# Nanobody swaps against a Cellvibrionales DUF4845 protein

The target was a DUF4845 domain-containing protein from Cellvibrionales.

Target sequence: MLTGLLRVLPVYLEHRTIVSAMQSVAADYIPGQDHSADVREALRKAWSVNRIAQADVSEVAIDRRRSGVILTLKYQTVFPLIGPIQGVWDFGTVEVDGR

Starting nanobody, numbered sequentially: QVQLVESGGGSVQAGGSLRLSCAASGYISLNYPMGWFRQAPGKEREGVAALKLLTGKTYYADSVKGRFTVSLDNAKNTVYLQMNSLKPEDTALYYCAAHRPIRGRIFPLEGVKYWGQGTQVTVSA

Predicted complex (target, then binder):
């Protein structure tokens, strides 16, 4: 029981970091002045600064609207659970609406 | 808690240059743009230039584009405002600020979380 918690908790915390990073990038977006390349660079740097490894930043979808940006990421991750047993956590679709 | 300290203000003749500095102490989230606001006597405080800490992308008010340059020295946690081709209408008290984005506006006064004390810039004809 305790060993499973030690393996699962870091996966959950990194997921929260991913969501927080996406929220920050979306909130910082300036319509009419920022382009898709600016959003992509901000995401890439946020992944680097936060040492995010369990999701691929290139798979974040960027939907630019006139009042903001919508960021979407669908991912799952595999992690060691106990001994030879691995866990898979499907976080599904993370959608962040910065409008 | 964050403290912002401006320096580099002074008097200069029109056409001259000044470089303002804003040293930040304490923790600043990389999600906060940093920038410069100014307030002339009898006028509302207005945004001048901003820089996103994470990406380094810069933003300028139309009145200063091409004349002012904002930059960042990461090693010193210092934001600079290089002001060239100064005009008498640039005369104002210049404030360093760290602000949060509010619905995609670059310079929302209501979004400013930290202000400096201000440094005076005077441009004589």
């Amino acid at each position: 029981m305790l060993t499973g918690l030690l393996r699962v908790l870091p996966v959950y915390l990194e997921h929260r970091t991913i969501v927080s990073a996406m929220q920050s990038v979306a909130a910082d977006y300036i319509p009419g002045q920022d382009h898709s390349a600016d959003v992509r660079e901000a995401l890439r740097k946020a992944w680097s600064v936060n040492r995010i490894a369990q999701a691929d930043v290139s798979e974040v979808a960027i939907d630019r609207r006139r009042s903001g940006v919508i960021l979407t990421l669908k991912y799952q991750t595999v992690f060691p659970l106990i001994g030879p047993i691995q866990g898979v956590w499907d976080f599904g679709t993370v959608e962040v609406d910065g409008r | 808690q964050v403290q912002l300290v401006e320096s580099g203000g002074g008097s200069v003749q029109a056409g001259g240059s000044l470089r303002l500095s804003c040293a930040a102490s304490g923790y600043i989230s990389l999600n906060y743009p940093m920038g410069w606001f100014r307030q002339a006597p009898g006028k509302e405080r207005e945004g001048v230039a901003a820089l996103k800490l994470l990406t380094g992308k810069t933003y300028y008010a139309d009145s200063v584009k091409g004349r002012f340059t904002v930059s960042l020295d990461n090693a010193k946690n210092t934001v600079y405002l290089q002001m060239n081709s100064l005009k008498p209408e640039d005369t104002a008290l210049y404030y360093c600020a760290a602000h949060r984005p509010i619905r995609g506006r670059i310079f929302p006064l209501e979004g400013v979380k930290y202000w400096g004390q201000g440094t005076q810039v005077t441009v004589s004809a």

All structures and outcomes below were computed, and none was measured in an experiment.

## Round 1: N31F

The binder's Asn31, in CDR1, lay against Ser24 of a target helix and hydrogen-bonded to it. The N31F variant was predicted to bind more strongly than the starting design, and it became the parent for the next swaps.

Phe31 gave up the hydrogen bond but touched both Ser24 and the target's Ala46. Covering these small side chains with a ring may have repaid the loss.

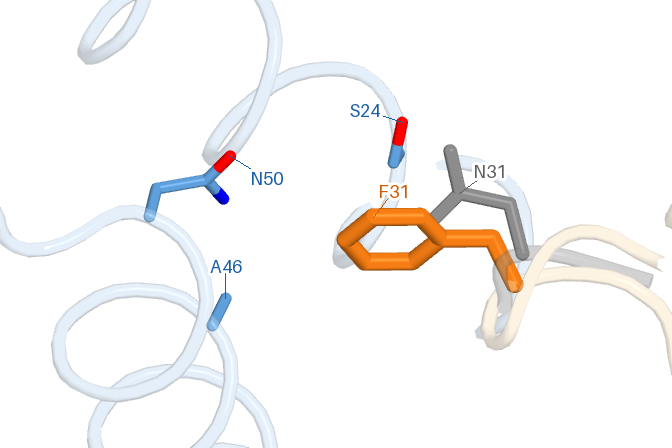
N31F near target Ser24, Ala46 and Asn50, with the old side chain gray, the new one orange and target residues blue. In every panel, a dashed line is a polar contact in that particular model; some don't hold up in repeat predictions, and the text doesn't count them.

## Round 2: Y59N

The binder's Tyr59, in CDR2, rested against target loop residues Ile30 and Gln33 and hydrogen-bonded to Asp34. With Y59N, predicted binding deteriorated sharply relative to the parent, and the swap was dropped.

The variant could not be placed reliably on the target. Asparagine can form hydrogen bonds, but it likely lacked the reach and broad face of tyrosine.

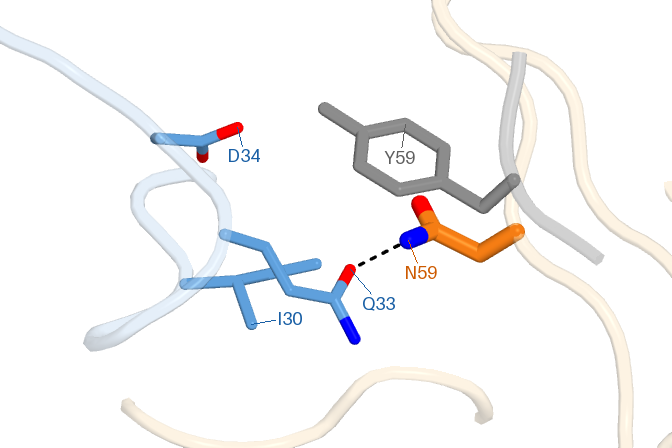
Y59N with target Ile30, Gln33 and Asp34.

## Round 3: K52D

The binder's Lys52, in CDR2, formed salt bridges with target Asp28 and Asp34, also touching Asp28 and hydrogen-bonding to its backbone. The modelled consequence of K52D was much weaker binding, so the parent stayed.

No dependable pose emerged. The swap removed a positive charge and put a negative one beside acidic residues, probably turning attraction into repulsion.

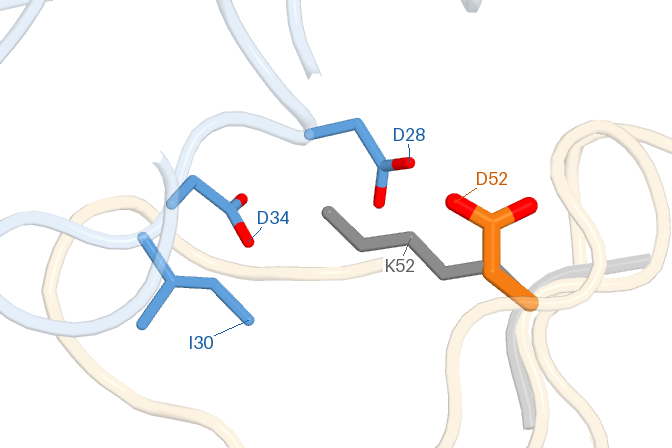
K52D laid onto the parent's pose, with target Asp28, Ile30 and Asp34.

## Round 4: L54N, T55I and Y59E

In CDR2, Leu54 touched the target's helical Ala42 and Lys45, Thr55 touched Glu41 and Ala42, and Tyr59 met Ile30, Gln33 and Asp34. The binder bearing L54N, T55I and Y59E was predicted to stick far worse than the parent and was set aside.

Its placement was uncertain, and no single swap could be blamed. Losing Tyr59 had already been costly, though, and glutamate would have brought a like charge toward the target's Asp34.

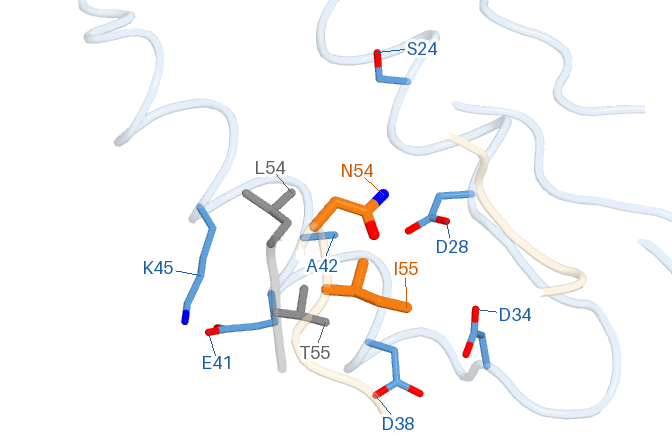
L54N and T55I laid onto the parent's pose, near target Asp38, Glu41, Ala42 and Lys45.

## Round 5: G104R

The binder's Gly104, in CDR3, only grazed the target's loop residues Tyr29 and Pro31. The G104R variant was expected to bind far less strongly than the parent and was discarded.

It yielded no trustworthy complex. Arginine may have been too bulky there, or CDR3 may have needed a backbone shape that glycine adopts easily.

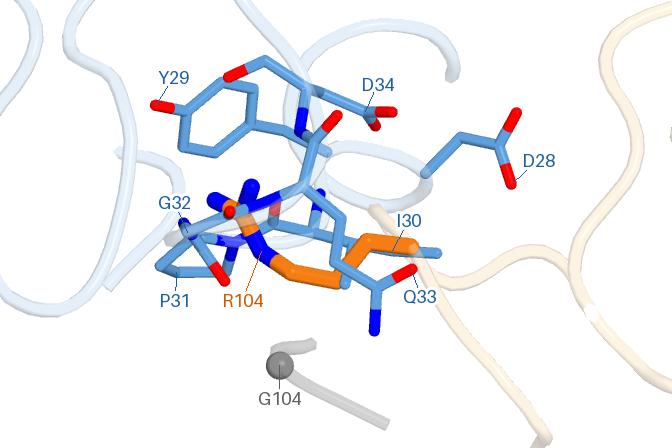
G104R laid onto the parent's pose, beside the target stretch from Asp28 to Asp34.

## Round 6: P101V

The binder's Pro101, in CDR3, sat against Ala27 and Asp28 of a target helix. With P101V, computed binding improved, and this variant, still carrying N31F, became the parent.

Val101 touched Asp28 and Ile30, while the binder's Arg103 lost contact with target Gly98. A compact, branched hydrocarbon plausibly suited the nonpolar side chain of Ile30.

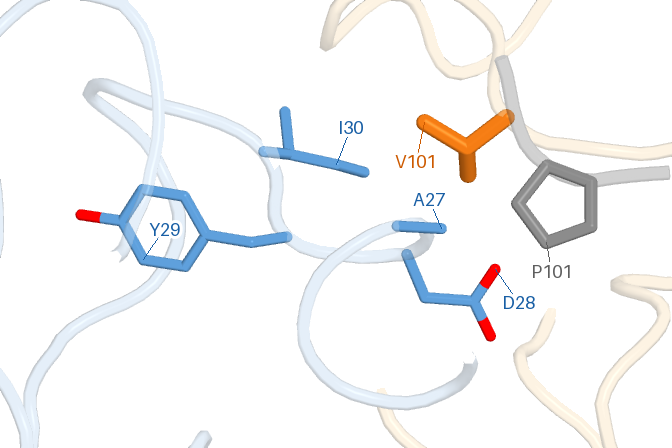
P101V with target Ala27, Asp28, Tyr29 and Ile30.

## Round 7: K52L

In this parent, Lys52 touched target Asp28, hydrogen-bonded to its backbone and formed a salt bridge with Asp34. For K52L, the prediction was that binding worsened greatly, and lysine was retained.

No convincing pose was found. Leucine added no negative charge, so losing lysine's charged, hydrogen-bonding tip was apparently damaging even without repulsion.

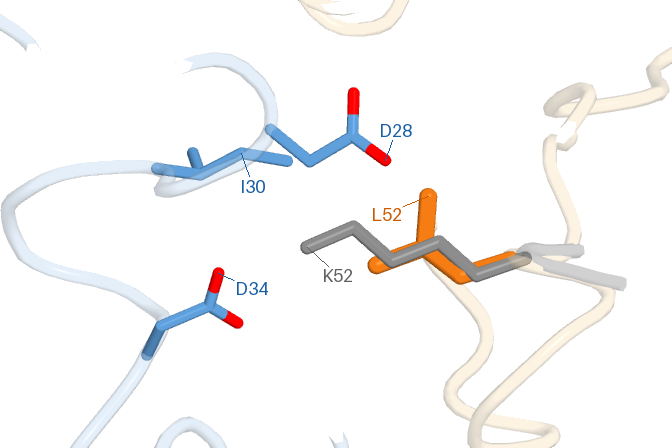
K52L laid onto the parent's pose, with target Asp28, Ile30 and Asp34.

## Round 8: P33H

The binder's Pro33, in CDR1, made no consistent contact with the target. The binder bearing P33H was expected to stick much worse than the parent and was not kept.

Its position on the target was unresolved, and lost contacts could not explain the drop. Histidine may have crowded its neighbors or altered the loop's shape in this parent.

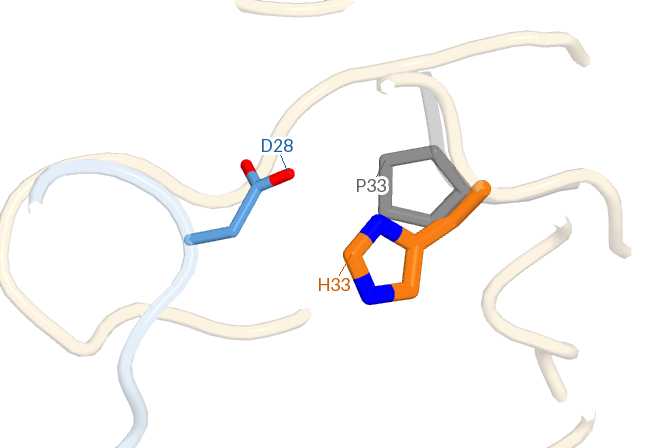
P33H near target Asp28.

## Round 9: F31N, P33H and P108A

The binder's Phe31 touched target Ser24 and Ala46, while Pro33 and CDR3's Pro108 had no lasting target contacts. The variant with F31N, P33H and P108A was predicted to bind more strongly, and it became the parent, retaining P101V.

The restored Asn31 hydrogen-bonded to Ser24, His33 leaned against target Asp28, and Ala108 made no steady contact. The binder's Lys52 lost its close contact and backbone hydrogen bond with Asp28 and its salt bridge with Asp34, though it was salt-bridged to Asp28 in the new parent.

P33H had fared badly alone, so its effect evidently depended on its company. Perhaps histidine fitted better without the nearby Phe31 ring, or Ala108 let CDR3 adjust; no individual swap could take the credit.

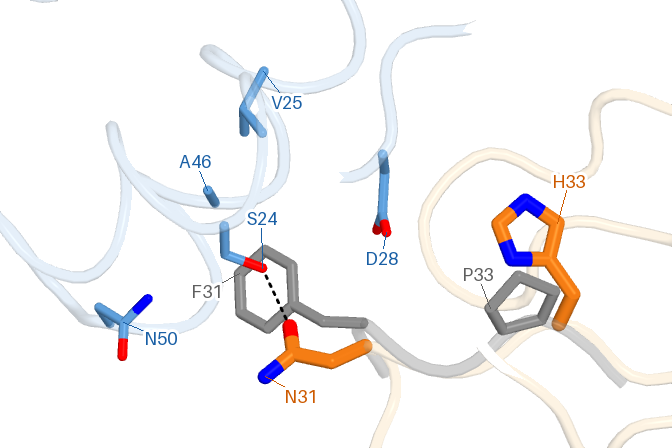
F31N and P33H near target Ser24, Asp28 and Ala46.

## Round 10: K57P

The binder's Lys57, in CDR2, hydrogen-bonded to the backbone of target Gln33, formed salt bridges with Asp34 and Asp38, and lay along Asp38. With K57P, modelled binding deteriorated steeply, leaving the parent in place.

The variant had no reliable pose. Proline offered neither charge nor a hydrogen-bond donor, and it may also have distorted the backbone.

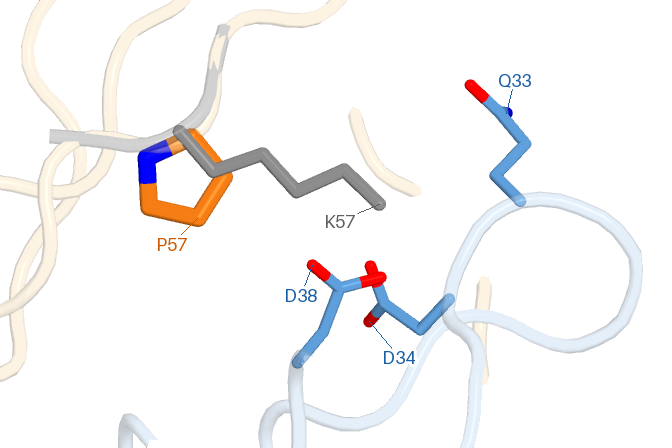
K57P laid onto the parent's pose, with target Gln33, Asp34 and Asp38.

## Round 11: N31K, L54Q and V101G

The binder's Asn31 hydrogen-bonded to target Ser24, Leu54 covered Ala42, Lys45 and Ala46, and Val101 touched Asp28 and Ile30. Together, N31K, L54Q and V101G had the predicted effect of much weaker binding, and they were dropped.

Lys31 merely brushed Asp28, and Gly101 had no steady contact. Gln54 touched and hydrogen-bonded to Ala42 and Lys45 but left Ala46. The binder also lost Leu30's contact with target Val49, and the links from His33 and Lys52 to Asp28. The new hydrogen bonds apparently could not offset these scattered losses.

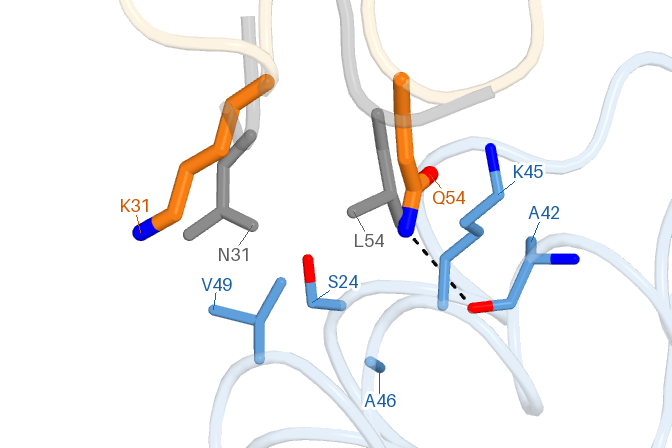
L54Q and N31K near target Ser24, Ala42, Lys45, Ala46 and Val49.

## Round 12: K52N

The binder's Lys52 held a salt bridge with target Asp28. The binder bearing K52N was predicted to stick far worse than the parent and went no further.

It could not be positioned with confidence. With aspartate, leucine and asparagine all faring poorly, the likely requirement was a long, positively charged side chain; polarity alone seemed insufficient.

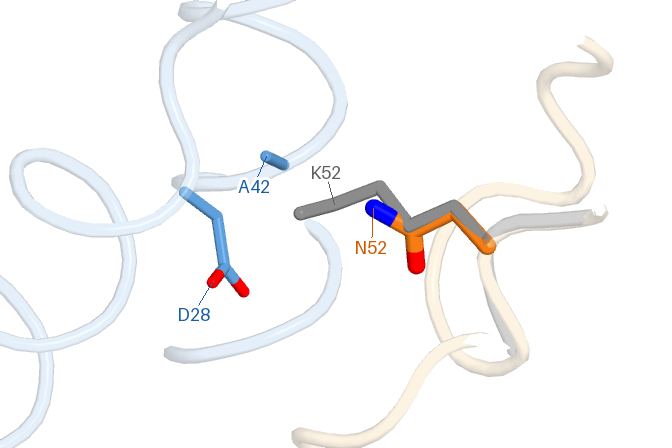
K52N laid onto the parent's pose, with target Asp28 and Ala42.

## Round 13: H99L

The binder's His99, in CDR3, had no persistent contact with the target. The H99L variant was expected to bind about as strongly as the parent, which was kept.

Leu99 likewise stayed clear of the target, which likely explained why the change in chemistry mattered so little.

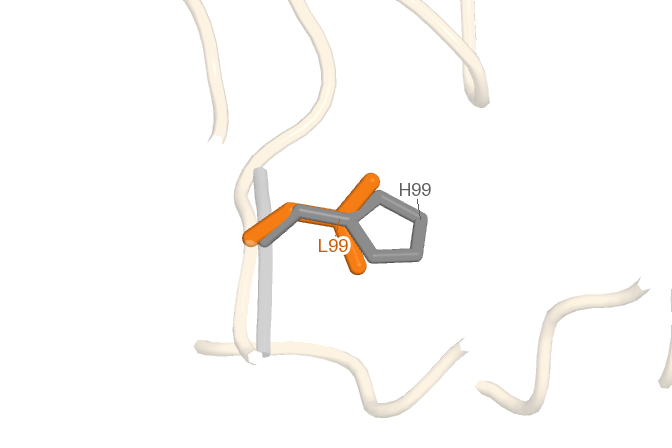
H99L, with no target residue close enough to be drawn.

## Round 14: Y59R

The binder's Tyr59 lay across target Ile30, Gln33 and Asp34, hydrogen-bonding to the last. With Y59R, computed binding deteriorated greatly, and tyrosine stayed.

No credible pose was obtained. Arginine had length and a charge complementary to Asp34, so this result, like Y59N, suggested that the rigid, hydroxyl-tipped aromatic ring mattered.

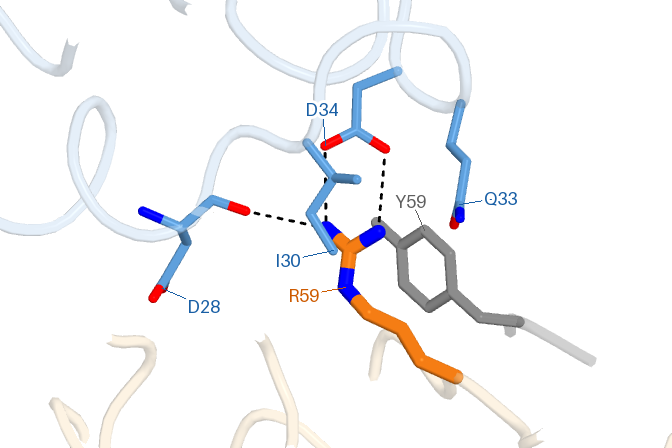
Y59R with target Asp28, Ile30, Gln33 and Asp34.

## Round 15: H33W, K52V and K57Y

The binder's His33 touched target Asp28, Lys52 was salt-bridged to it, and Lys57 engaged Gln33, Asp34 and Asp38. The modelled result of H33W, K52V and K57Y was far weaker binding, and the parent stood.

The complex was too uncertain to read. Removing both lysines from an acidic surface was a plausible cause, although the bulk of tryptophan could also have contributed.

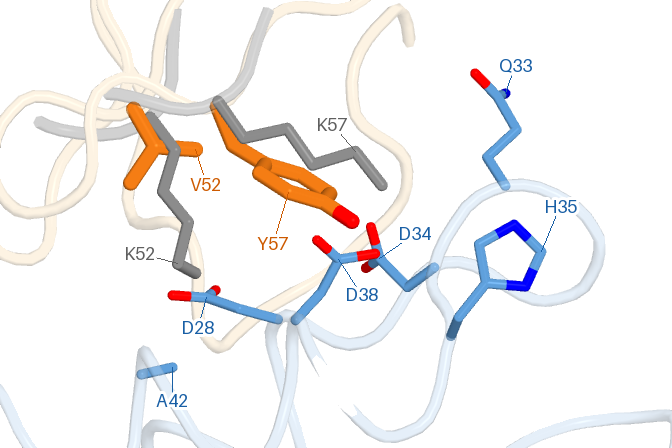
K57Y and K52V laid onto the parent's pose, near target Asp28, Gln33, Asp34 and Asp38.

## Round 16: V101F

The binder's Val101 nestled against target Asp28 and Ile30. The binder bearing V101F was expected to stick much worse than the parent and was rejected.

Phe101 touched the same residues, while the contact with target Val49 passed from the binder's Leu30 to Leu54. These modest changes did not explain so large a drop, though the bigger ring may have unsettled the fit.

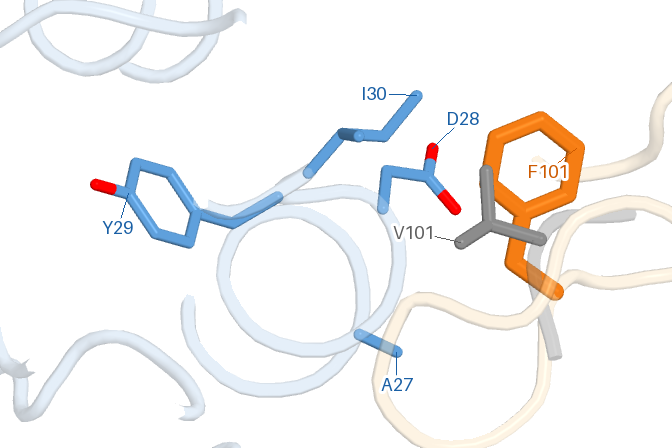
V101F with target Ala27, Asp28, Tyr29 and Ile30.

## Round 17: L54T, V101R and G104F

The binder's Leu54 covered target Ala42, Lys45 and Ala46, Val101 touched Asp28 and Ile30, and Gly104 skimmed Tyr29, Ile30 and Pro31. The variant with L54T, V101R and G104F was predicted to bind far less strongly and was not adopted.

The pose shifted. Thr54 hydrogen-bonded to Asp28, Arg101 touched Asp28 and hydrogen-bonded to Ser24, and Phe104 met Pro31. The binder's Lys52 gained contacts with Asp28 and Ile30, but its Leu30, Asn31 and His33 let go of Val49, Ser24 and Asp28, respectively. The new contacts seemingly did not replace the hold of CDR1 and Leu54.

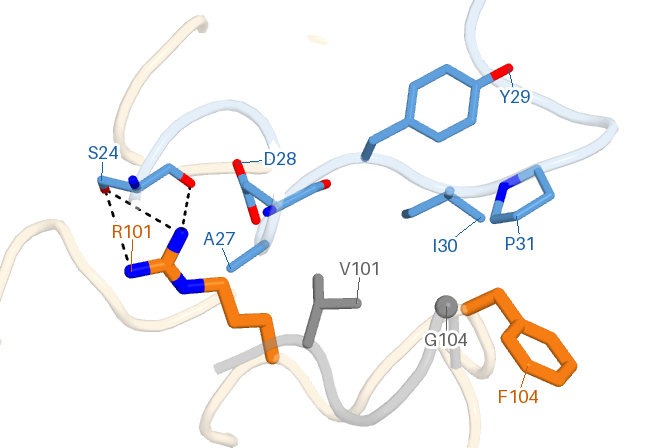
V101R and G104F near target Ser24, Asp28, Ile30 and Pro31.

## The final design and what the predictions favored

The best design came from round 9 and differed from the start by P33H, P101V and P108A. It was predicted to bind far better than the starting nanobody, with a confidently modelled interface.

Final sequence: QVQLVESGGGSVQAGGSLRLSCAASGYISLNYHMGWFRQAPGKEREGVAALKLLTGKTYYADSVKGRFTVSLDNAKNTVYLQMNSLKPEDTALYYCAAHRVIRGRIFALEGVKYWGQGTQVTVSA

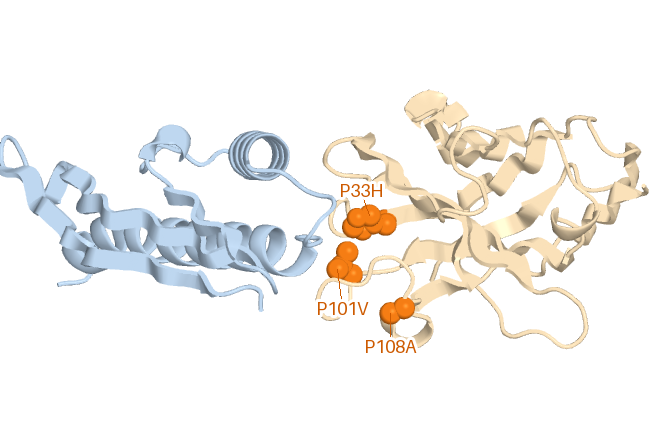
The final complex, with the target pale blue, the binder pale orange and side chains that differ from the start as orange spheres.

The predictions favored positive charge facing the target's aspartates. The binder's Lys52 and Arg100 paired with Asp28, and Lys57 with Asp34 and Asp38. Against the target's Ile30, they favored tyrosine at binder position 59, which also hydrogen-bonded to Asp34, and a compact nonpolar valine at 101, with Ile106 alongside.

On the target's helices, the binder's Leu54 and Thr55 covered the patch around Ala42, and Leu30 met Val49, though none was swapped alone. Binder position 31 accepted either phenylalanine or an asparagine bonded to target Ser24. His33 was favored only together with Asn31 and Ala108.

The predictions argued against removing Lys52 or Lys57, replacing Tyr59, putting bulky side chains at binder positions 101 or 104, and combinations that traded Leu54 for a polar side chain.